Interviewer: The target is a DUF3846 domain-containing protein from Dietzia, and the binder is a nanobody, numbered sequentially along its chain. Structures and outcomes alike are computed, not measured: the effect of each sequence change is inferred from how a structure prediction model scores the interface.

Target sequence: MGTTGLLVGADGTLAAVTVAQANGSHLASMYSHIGCRTVDVISVSTNAGTLDVWVDDEGAFTAAQNVIMSAVLTALTGHSALTFGNALILTSNDEGETLSLTAEQRHLITEVHKVAQAIPGVQDEIEAATLDAILAGRY

Starting nanobody, the first incumbent: QVQLQESGGGLVQAGGSLRLSCAASGSIINVVSMTWYRQAPGKQREWVATMEANGDLSYASSVEGRFTLSRDNAKNTVYLQMNSLKPEDTAVYYCNLWTEGPEYWGQGTQVTVSS

This is the structural model for those sequences.
């Protein structure tokens, strides 16, 4: 049984992904989709429920800034946020169980992502973040 | 490589019914969900109803009890039965399909509900 989330690429892409369980854990699948060996989570309360944003725990040292995901988090929280690398969005229940995004949550993420992509200059910022990471030896 | 074709829109009196269809064709693999949205002039696109790949249904509160999703798997078609229509249901209705990876949109079908 697969758990469905949205992957927000550091390249500005948005894709639906299936996160599999192995031995009762989603971690191996999260590692694969994000491209990392350890994860951290940023939990956001929204009118559509909790969004859990999973990222590379070491991303600030290993990956490019995710300009789009940072803008999405800022829009959702009202606070400045920085994220690095690909970001995987899922939800959870009150018991902390990782669950598939609901239709309403997917809609919210898609709309805020679309708004973030429309920010003037954002594509140049994405390219600059990627170049900075390459020059720093992160890719 | 997925095409979505909406149909069934039109003009209807308040209290009437319409049935919208969304037929999917092309390389339809790994479906996540099929969703109806609507957009009235000057407004943001509004979520209406979603059918998940597992068959679970969800509806916006403004349409719950009046609108019903169903499907015909043999035709790769999802239907939106709209009953008890109100003038505020007037909008262009769009079909959306999420697959693993990309989403796809139809071109929309106009629904107009006269008072």
């Amino acid at each position: 049984m697969g758990t469905t989330g949205l992957l927000v690429g550091a390249d500005g892409t948005l894709a639906a992904v299936t996160v599999a369980q192995a031995n009762g854990s989603h971690l191996a699948s999260m590692y694969s989709h994000i491209g990392c060996r350890t994860v951290d989570v940023i939990s956001v309360s929204t009118n559509a429920g909790t969004l859990d944003v999973w990222v590379d725990d070491e991303g600030a040292f290993t990956a490019a800034q995710n300009v789009i995901m940072s803008a999405v988090l800022t829009a959702l929280t009202g606070h400045s946020a920085l994220t690095f690398g690909n970001a995987l969005i899922l939800t959870s229940n009150d018991e902390g169980e990782t669950l598939s995004l609901t239709a309403e949550q997917r809609h919210l993420i898609t709309e805020v992502h679309k708004v973030a992509q429309a920010i003037p200059g954002v594509q140049d910022e994405i390219e600059a973040a990627t170049l900075d990471a390459i020059l720093a030896g992160r890719y | 490589q997925v095409q979505l074709q909406e149909s069934g829109g039109g003009l209807v009196q308040a209290g009437g019914s319409l049935r919208l269809s969304c037929a999917a064709s092309g390389s339809i693999i790994n479906v996540v969900s099929m969703t109806w949205y609507r957009q009235a002039p000057g407004k943001q696109r509004e979520w209406v109803a979603t059918m998940e790949a597992n068959g679970d249904l969800s509806y916006a509160s403004s349409v719950e009890g009046r609108f019903t999703l169903s499907r015909d798997n043999a035709k790769n078609t999802v239907y939106l039965q709209m009953n008890s229509l109100k003038p505020e249901d007037t909008a262009v209705y769009y079909c959306n399909l999420w697959t693993e990876g990309p989403e796809y949109w139809g071109q929309g079908t106009q629904v107009t509900v006269s008072s």

The first design combines valine 32 to leucine, serine 58 to isoleucine and glutamate 100 to glutamine. Does it bind the target better or worse than the incumbent?

Designer: Worse; predicted binding drops by a large margin, and the incumbent stays. In the incumbent, Val32 in CDR1 packs against target Thr4, and Ser58 in CDR2 only grazes Ala103. Glu100 in CDR3 does more: it packs on Val17 and Thr18, and hydrogen-bonds to both the side chain and the backbone of Thr18. With all three changed, the model no longer settles on a reliable pose, so there are no new contacts to read. Glutamine is close to glutamate in size but lacks its charge, which may matter, though three mutations together leave the blame unassigned.

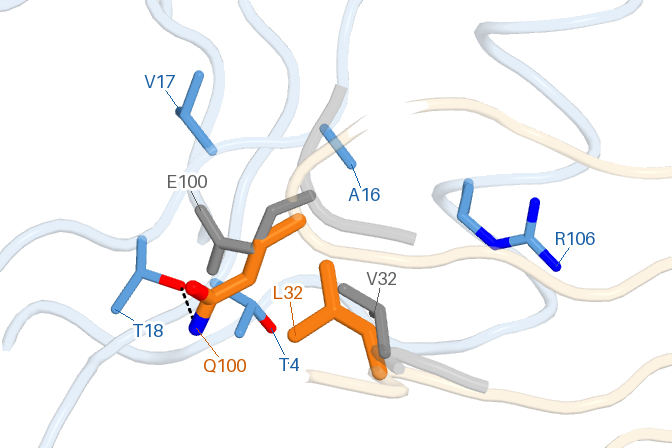
Glutamate 100 to glutamine and valine 32 to leucine, with old side chains gray, new ones orange, and target residues Thr4, Ala16, Val17, Thr18 and Arg106 blue. These views use one predicted model apiece and draw its polar contacts as dashes; the description keeps to bonds found in a majority of the models.

Interviewer: Next come serine 33 to leucine, threonine 50 to lysine and threonine 99 to valine. Is this design expected to keep, gain or lose binding?

Designer: It is likely to lose binding, and heavily, so it is set aside. Ser33 in CDR1 lightly touches target Arg106, Thr50 in CDR2 packs on Ala103, and Thr99 in CDR3 brushes Ala16. None of these contacts can be traced in the new design, because its placement is unreliable. Lysine brings a positive charge to a region that already holds the target's Arg106, a plausible source of trouble, but the three mutations cannot be separated.

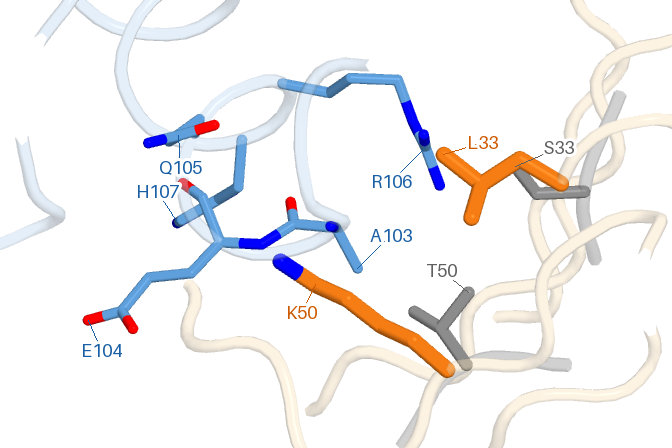
Threonine 50 to lysine and serine 33 to leucine, laid onto the earlier pose, with target residues Ala103, Glu104, Gln105, Arg106 and His107.

Interviewer: Now a single mutation, tryptophan 98 to glutamate. Compared with the incumbent, has predicted binding improved?

Designer: No, predicted binding has declined sharply, and the incumbent is kept. Trp98 sits in CDR3 and packs across target Leu6, Leu14, Ala15 and Ala16, a greasy patch. After the mutation the model finds no dependable arrangement. The likely reason is simple: a charged, much smaller side chain is a poor replacement for a large aromatic one against hydrophobic neighbors. As this is the only change, the loss belongs to position 98.

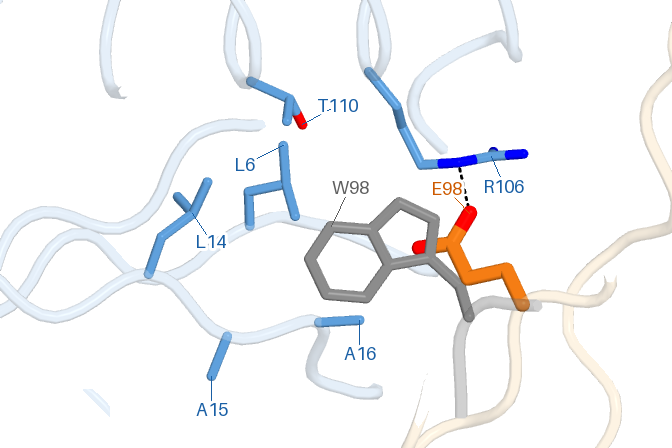
Tryptophan 98 to glutamate, with target residues Leu6, Leu14, Ala15, Ala16, Arg106 and Thr110.

Interviewer: One residue along, threonine 99 to aspartate. Is it expected to be affinity-enhancing or affinity-reducing?

Designer: It is expected to be neither; the design comes out about level, and the incumbent is not replaced. Thr99 makes only a light contact with target Ala16, and Asp99 does the same. Nearby, the binder's Glu100 no longer packs on Val17. The small role of this side chain probably explains why even a new negative charge changes little.

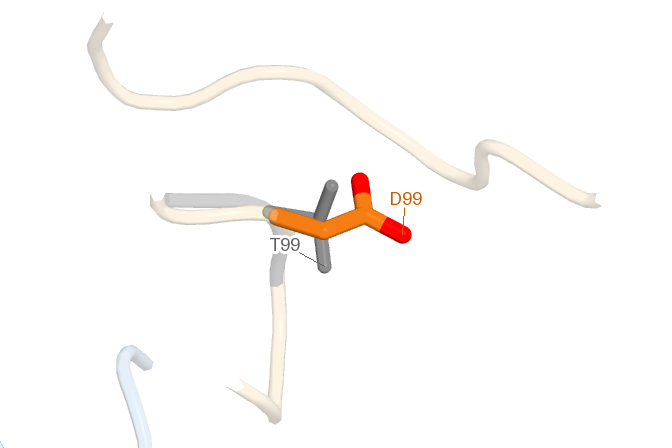
Threonine 99 to aspartate, where no target residue lies close enough to be drawn.

Interviewer: Back in CDR1, valine 32 to serine, on its own. Does it damage the interface?

Designer: Yes, predicted binding likely suffers, and by a lot; the incumbent stays. Val32 packs on target Thr4, and with serine there the pose can no longer be trusted. Serine is smaller, so it probably has too little bulk to fill the same space. This time position 32 is tested alone, so the loss can be placed there.

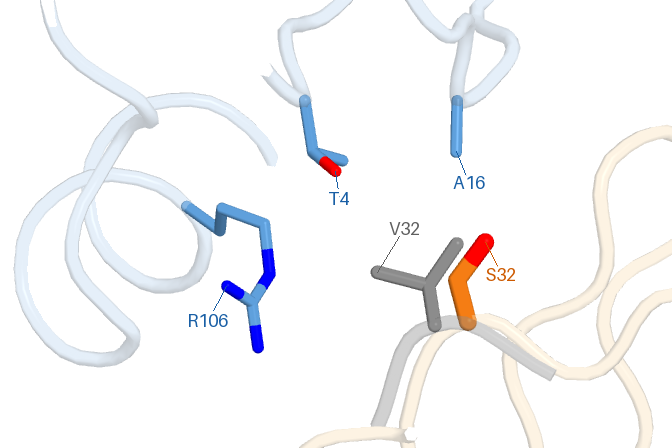
Valine 32 to serine, with target residues Thr4, Ala16 and Arg106.

Interviewer: The next design pairs serine 33 to glycine with glutamate 103 to glutamine. Better or worse than the incumbent?

Designer: Neither; it is predicted to bind about the same, and it is not carried forward. Ser33 had only a slight contact with target Arg106, and Gly33 has no steady one. In CDR3, Glu103 touches Thr110 lightly, and Gln103 still does. Both side chains sit at the margins of the interface, which would explain why trimming one and removing the charge from the other costs little.

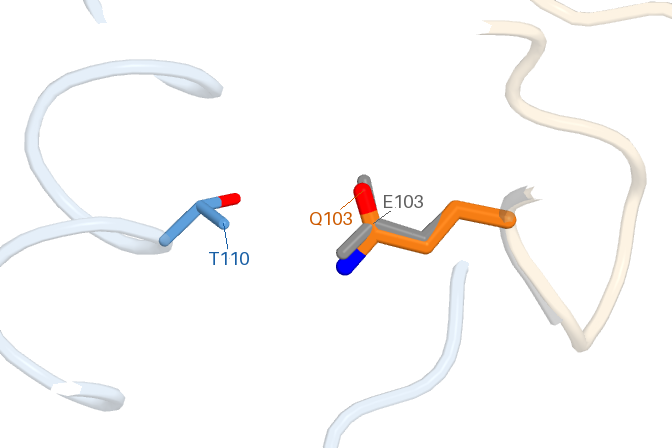
Glutamate 103 to glutamine, with target residue Thr110.

Interviewer: What about valine 32 to isoleucine together with glycine 101 to valine? Would this design keep, gain or lose binding?

Designer: It is likely to lose binding, again by a wide margin, and the incumbent holds. Gly101 is in CDR3, where its backbone hydrogen-bonds with the backbone of target Ala16. That link and Val32's packing on Thr4 both disappear from view, as the model cannot place the design with confidence. Isoleucine is a modest enlargement of valine, whereas valine puts a branched side chain where glycine had none. The second change looks the more disruptive, but that is only an inference from a pair.

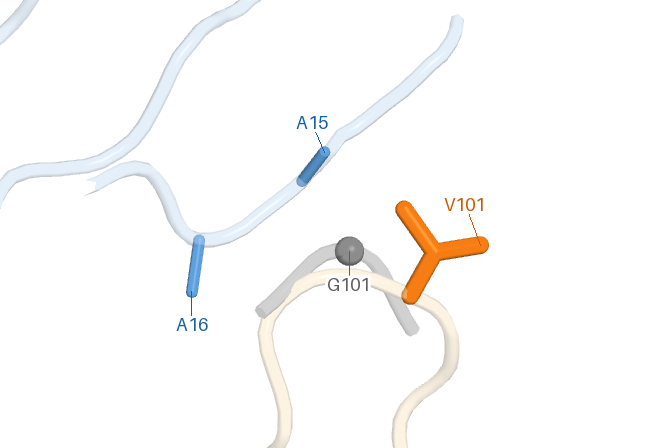
Glycine 101 to valine, laid onto the earlier pose, with target residues Ala15 and Ala16.

Interviewer: Then threonine 50 to phenylalanine, serine 58 to arginine and glycine 101 to aspartate. Has predicted binding improved over the incumbent?

Designer: No, it has declined, and far, so nothing changes. Thr50 packs on target Ala103, Ser58 grazes the same residue, and Gly101 holds its backbone link to Ala16. The new design has no trustworthy pose in which to look for any of them. Aspartate adds both bulk and charge at 101, a likely burden, but phenylalanine and arginine arrive with it and could share the blame.

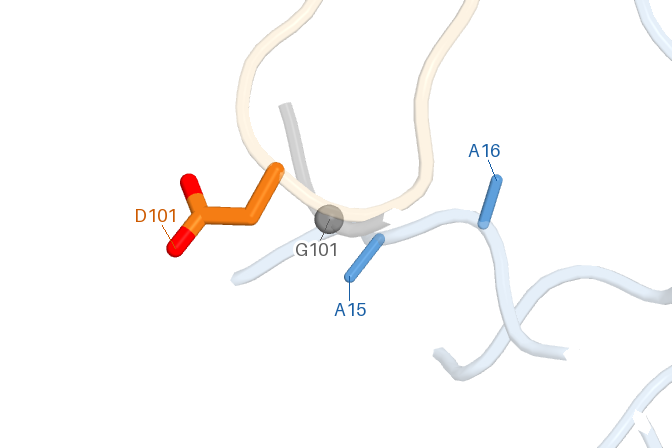
Glycine 101 to aspartate, laid onto the earlier pose, with target residues Ala15 and Ala16.

Interviewer: Glutamate 100 to methionine, by itself. Enhancing or reducing?

Designer: It is expected to be strongly reducing, and the incumbent remains. Glu100 packs on target Val17 and Thr18 and makes two kinds of hydrogen bond to Thr18. The methionine design yields no reliable pose. Methionine is of similar length but uncharged and nonpolar, so it probably cannot stand in for those hydrogen bonds. With no other mutation present, the loss is tied to position 100.

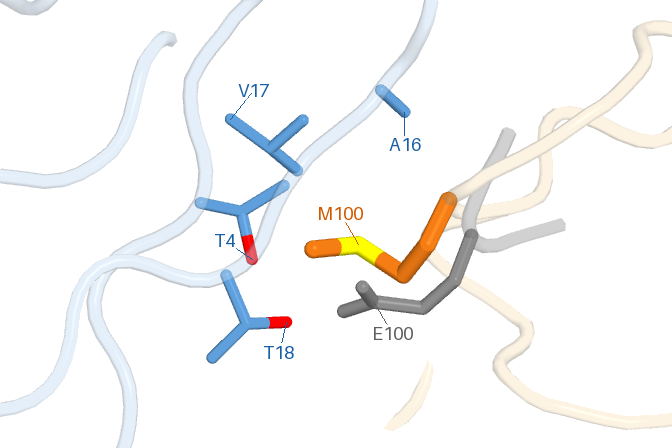
Glutamate 100 to methionine, laid onto the earlier pose, with target residues Thr4, Ala16, Val17 and Thr18.

Interviewer: Three CDR2 mutations now: threonine 50 to tyrosine, glutamate 52 to aspartate and alanine 53 to glycine. Is the interface damaged?

Designer: No, the combination likely benefits binding. It is predicted to be better and becomes the incumbent, so Tyr50, Asp52 and Gly53 are carried forward. Thr50 packed on target Ala103 alone; Tyr50 packs on Ala103 and Arg106. Glu52 had a salt bridge to Arg106, and the shorter Asp52 has no steady contact. Gly53 lightly meets Met1, which Ala53 did not. Elsewhere, Val32 now also packs on Ala16, Asn54 on Met1 and Trp98 on Thr110. Tyrosine's larger aromatic surface may help make up for the lost salt bridge, but the gain belongs to the trio.

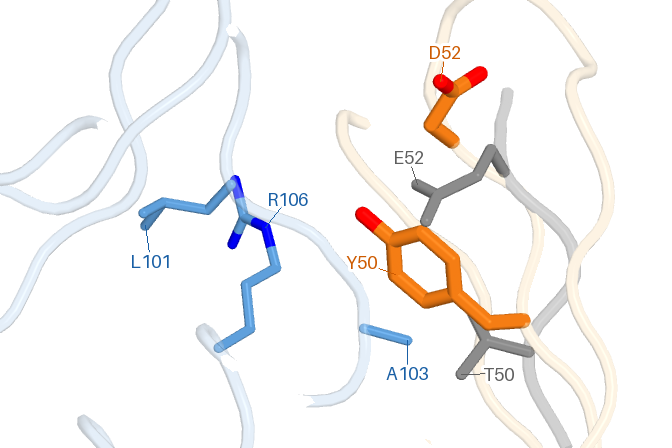
Threonine 50 to tyrosine and glutamate 52 to aspartate, with target residues Leu101, Ala103 and Arg106.

Interviewer: On that new incumbent, valine 32 to isoleucine, tyrosine 50 to phenylalanine and glycine 101 to threonine. Better or worse?

Designer: Worse; predicted binding drops heavily, and the incumbent stands. At stake are Val32's packing on target Thr4 and Ala16, Tyr50's on Ala103 and Arg106, and Gly101's backbone hydrogen bond with Ala16. The model gives no firm pose that shows what survives. Phenylalanine keeps the ring but drops the hydroxyl, while threonine adds a side chain at 101. Either could hurt, and the design does not say which does.

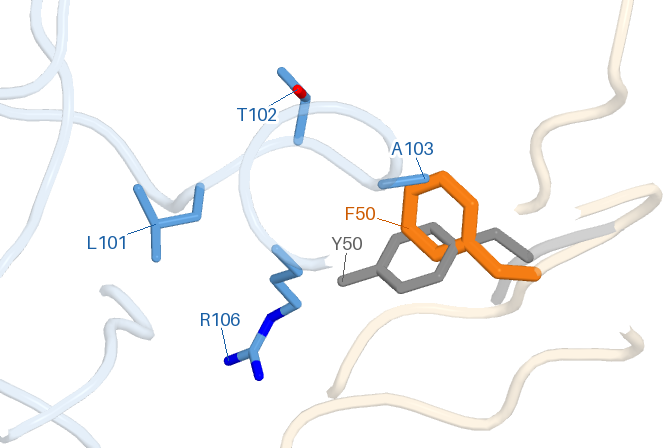
Tyrosine 50 to phenylalanine, laid onto the earlier pose, with target residues Leu101, Thr102, Ala103 and Arg106.

Interviewer: Serine 33 to glycine with tyrosine 50 to threonine. Keep, gain or lose?

Designer: It is likely to lose binding, by a large amount, so the incumbent stays. Ser33 only touches target Arg106 lightly, while Tyr50 packs on both Ala103 and Arg106. No dependable pose remains. Threonine 50 served in the starting nanobody, but there Glu52 bridged to Arg106. With Asp52 making no such contact, the interface may lean harder on the large tyrosine. Glycine 33 was tolerated earlier beside another mutation, so position 50 is the likelier culprit, though this is not proven.

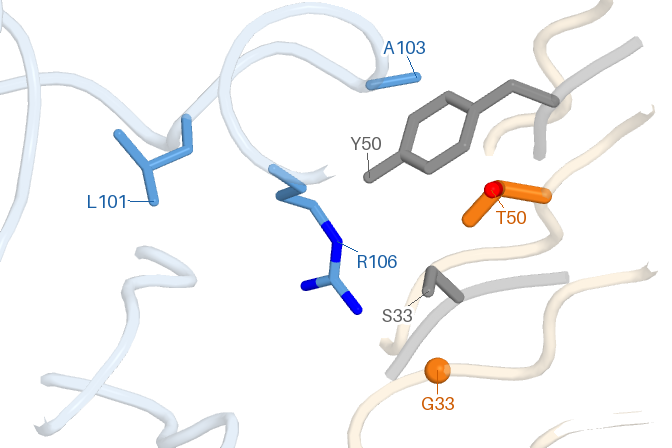
Tyrosine 50 to threonine and serine 33 to glycine, with target residues Leu101, Ala103 and Arg106.

Interviewer: Threonine 99 to methionine, alone. Has predicted binding improved over the incumbent?

Designer: Yes, it has improved, and Met99 joins the incumbent. The contacts do not explain why. Met99 touches target Ala16 as lightly as Thr99 did, and Trp98 even gives up its packing on Thr110. The gain is best taken as a prediction without a visible cause.

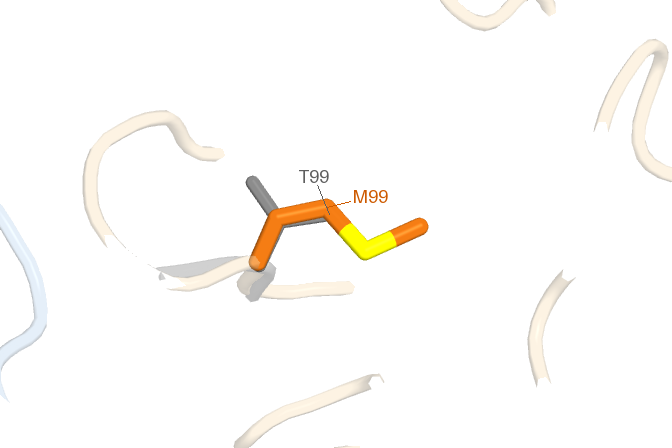
Threonine 99 to methionine, where no target residue lies close enough to be drawn.

Interviewer: Serine 33 to tyrosine, tyrosine 50 to arginine and glutamate 100 to serine. Enhancing or reducing?

Designer: It is expected to be strongly reducing, and the incumbent is unchanged. Tyr50's packing on target Ala103 and Arg106 and Glu100's contacts with Val17 and Thr18 can no longer be confirmed, since the pose is unreliable. Arginine 50 would place positive charge near the target's own Arg106, and serine 100 is short and uncharged. Both look unfavorable, but the large tyrosine at 33 could contribute too.

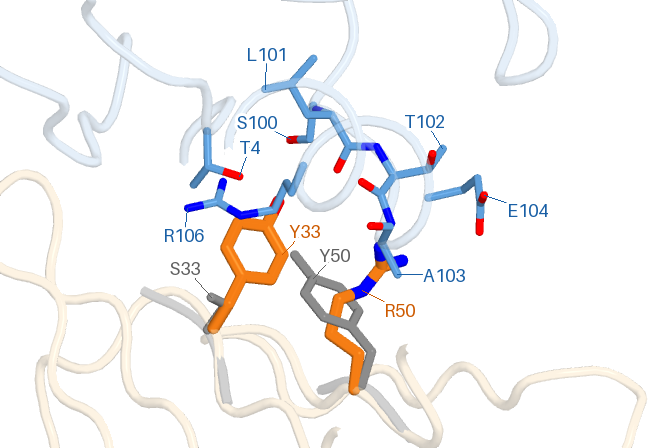
Tyrosine 50 to arginine and serine 33 to tyrosine, laid onto the earlier pose, with target residues Thr4, Ser100, Leu101, Thr102, Ala103, Glu104 and Arg106.

Interviewer: Glycine 101 to serine, with nothing else changed. Does that damage the interface?

Designer: Yes, predicted binding likely suffers badly, and the incumbent is retained. Serine is among the smallest replacements available, yet the model loses its confident pose and, with it, any view of the backbone hydrogen bond with target Ala16. There is probably little room for a side chain here. Being a lone mutation, it shows that position 101 is sensitive in its own right.

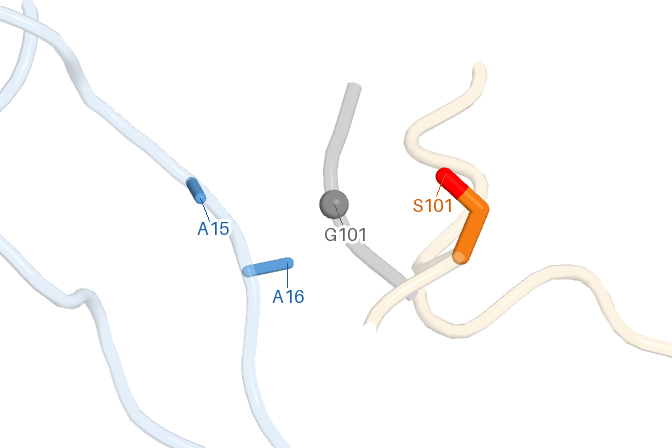
Glycine 101 to serine, laid onto the earlier pose, with target residues Ala15 and Ala16.

Interviewer: Two neighbors in CDR1: valine 31 to isoleucine and valine 32 to asparagine. Better or worse than the incumbent?

Designer: Better; binding is predicted to improve, and Ile31 and Asn32 are carried forward. Residue 31 has no steady target contact before or after. Asn32 keeps Val32's packing on target Thr4 and Ala16, and adds hydrogen bonds to Arg106 and to the backbone of Val17. Tyr50 trades its packing on Arg106 for a hydrogen bond to it, and Asn54 gains one to the backbone of Gly2. Asparagine is similar in size to valine but polar, which probably lets it do both jobs. The two mutations were not tested apart.

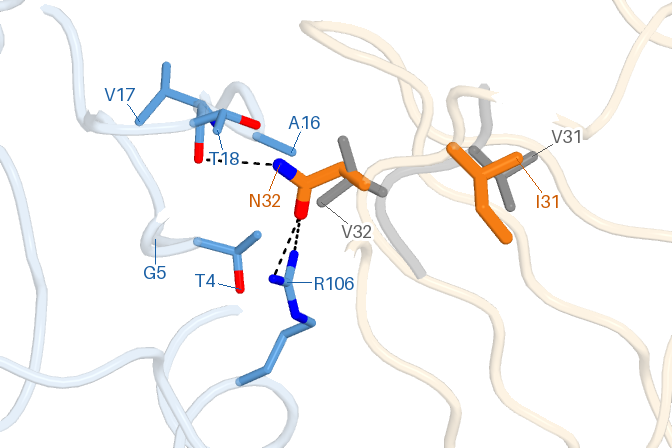
Valine 32 to asparagine and valine 31 to isoleucine, with target residues Thr4, Gly5, Ala16, Val17, Thr18 and Arg106.

Interviewer: In CDR2, glycine 53 to arginine. Keep, gain or lose?

Designer: It is likely to lose binding, and severely; the incumbent stays. Gly53 makes only a faint contact with target Thr4, but the arginine design has no reliable pose. A long, charged side chain is probably too much for a spot where glycine sits close to the target. This is a single mutation, so the loss is its own.

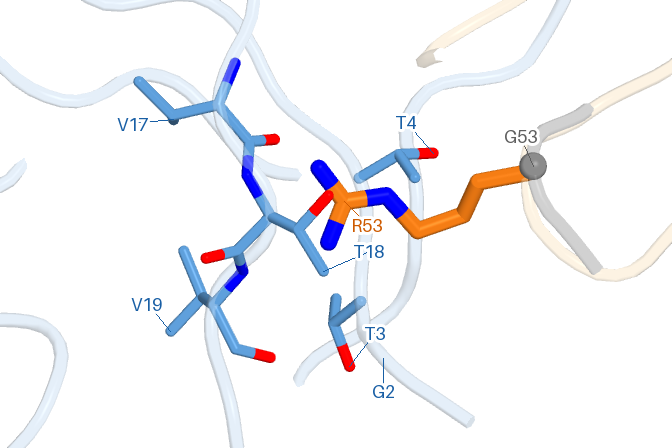
Glycine 53 to arginine, laid onto the earlier pose, with target residues Gly2, Thr3, Thr4, Val17, Thr18 and Val19.

Interviewer: And asparagine 32 back to valine, with glycine 101 to glutamate. Has predicted binding improved?

Designer: No, it has declined greatly, and the incumbent keeps its place. Valine cannot make Asn32's side-chain hydrogen bonds to target Arg106 and the Val17 backbone, and glutamate puts a large charged group at 101, beside Ala16. The pose is again undependable. Because every other replacement at 101 also came with a steep loss, glutamate is a strong suspect, but the pair leaves the shares unknown.

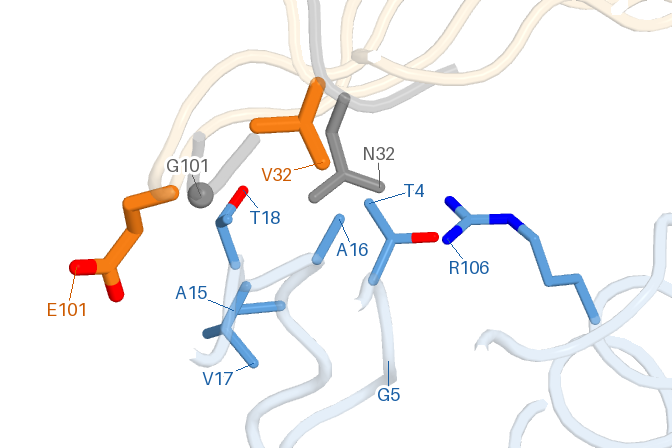
Asparagine 32 to valine and glycine 101 to glutamate, with target residues Thr4, Gly5, Ala15, Ala16, Val17, Thr18 and Arg106.

Interviewer: Which sequence stands as the overall best?

Designer: The incumbent carrying Ile31, Asn32, Tyr50, Asp52, Gly53 and Met99. It is predicted to bind far better than the starting nanobody, with a confident interface.

Final sequence: QVQLQESGGGLVQAGGSLRLSCAASGSIININSMTWYRQAPGKQREWVAYMDGNGDLSYASSVEGRFTLSRDNAKNTVYLQMNSLKPEDTAVYYCNLWMEGPEYWGQGTQVTVSS

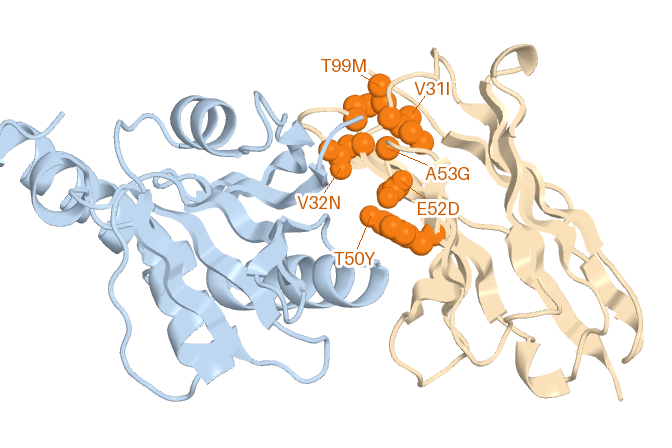
The whole final complex, with the target pale blue, the binder pale orange, and side chains that differ from the start shown as orange spheres.

Interviewer: So what does this target want from a binder?

Designer: The predictions favor a large aromatic at 98, set against the target's Leu6, Leu14, Ala15 and Ala16; glutamate there fails alone. They favor glutamate at 100, hydrogen-bonded to Thr18: methionine fails alone, and glutamine and serine fail in company. They favor glycine at 101, where serine fails alone and every bulkier choice fails in combination.

At 32, the best prediction has asparagine, which packs on Thr4 and Ala16 and hydrogen-bonds to Arg106 and the Val17 backbone. Valine served earlier, while serine looks too small. At 50, tyrosine is favored, reaching Ala103 and Arg106; lysine, arginine and phenylalanine appear only in failed combinations, so the doubt remains. Asn54 supports the edge at Met1 and Gly2, and framework Tyr37 and Trp47 cover His107, Ala103 and Glu104.

Some positions are more forgiving. Residue 99 accepts aspartate and gains from methionine, for no visible reason, and glutamine at 103 seems harmless. The salt bridge from Glu52 to Arg106 proved dispensable once Tyr50 and Gly53 were in place. What the predictions warn against is charge in the greasy patch at 98, any side chain at 101, losing glutamate at 100, and a bulky arginine at 53.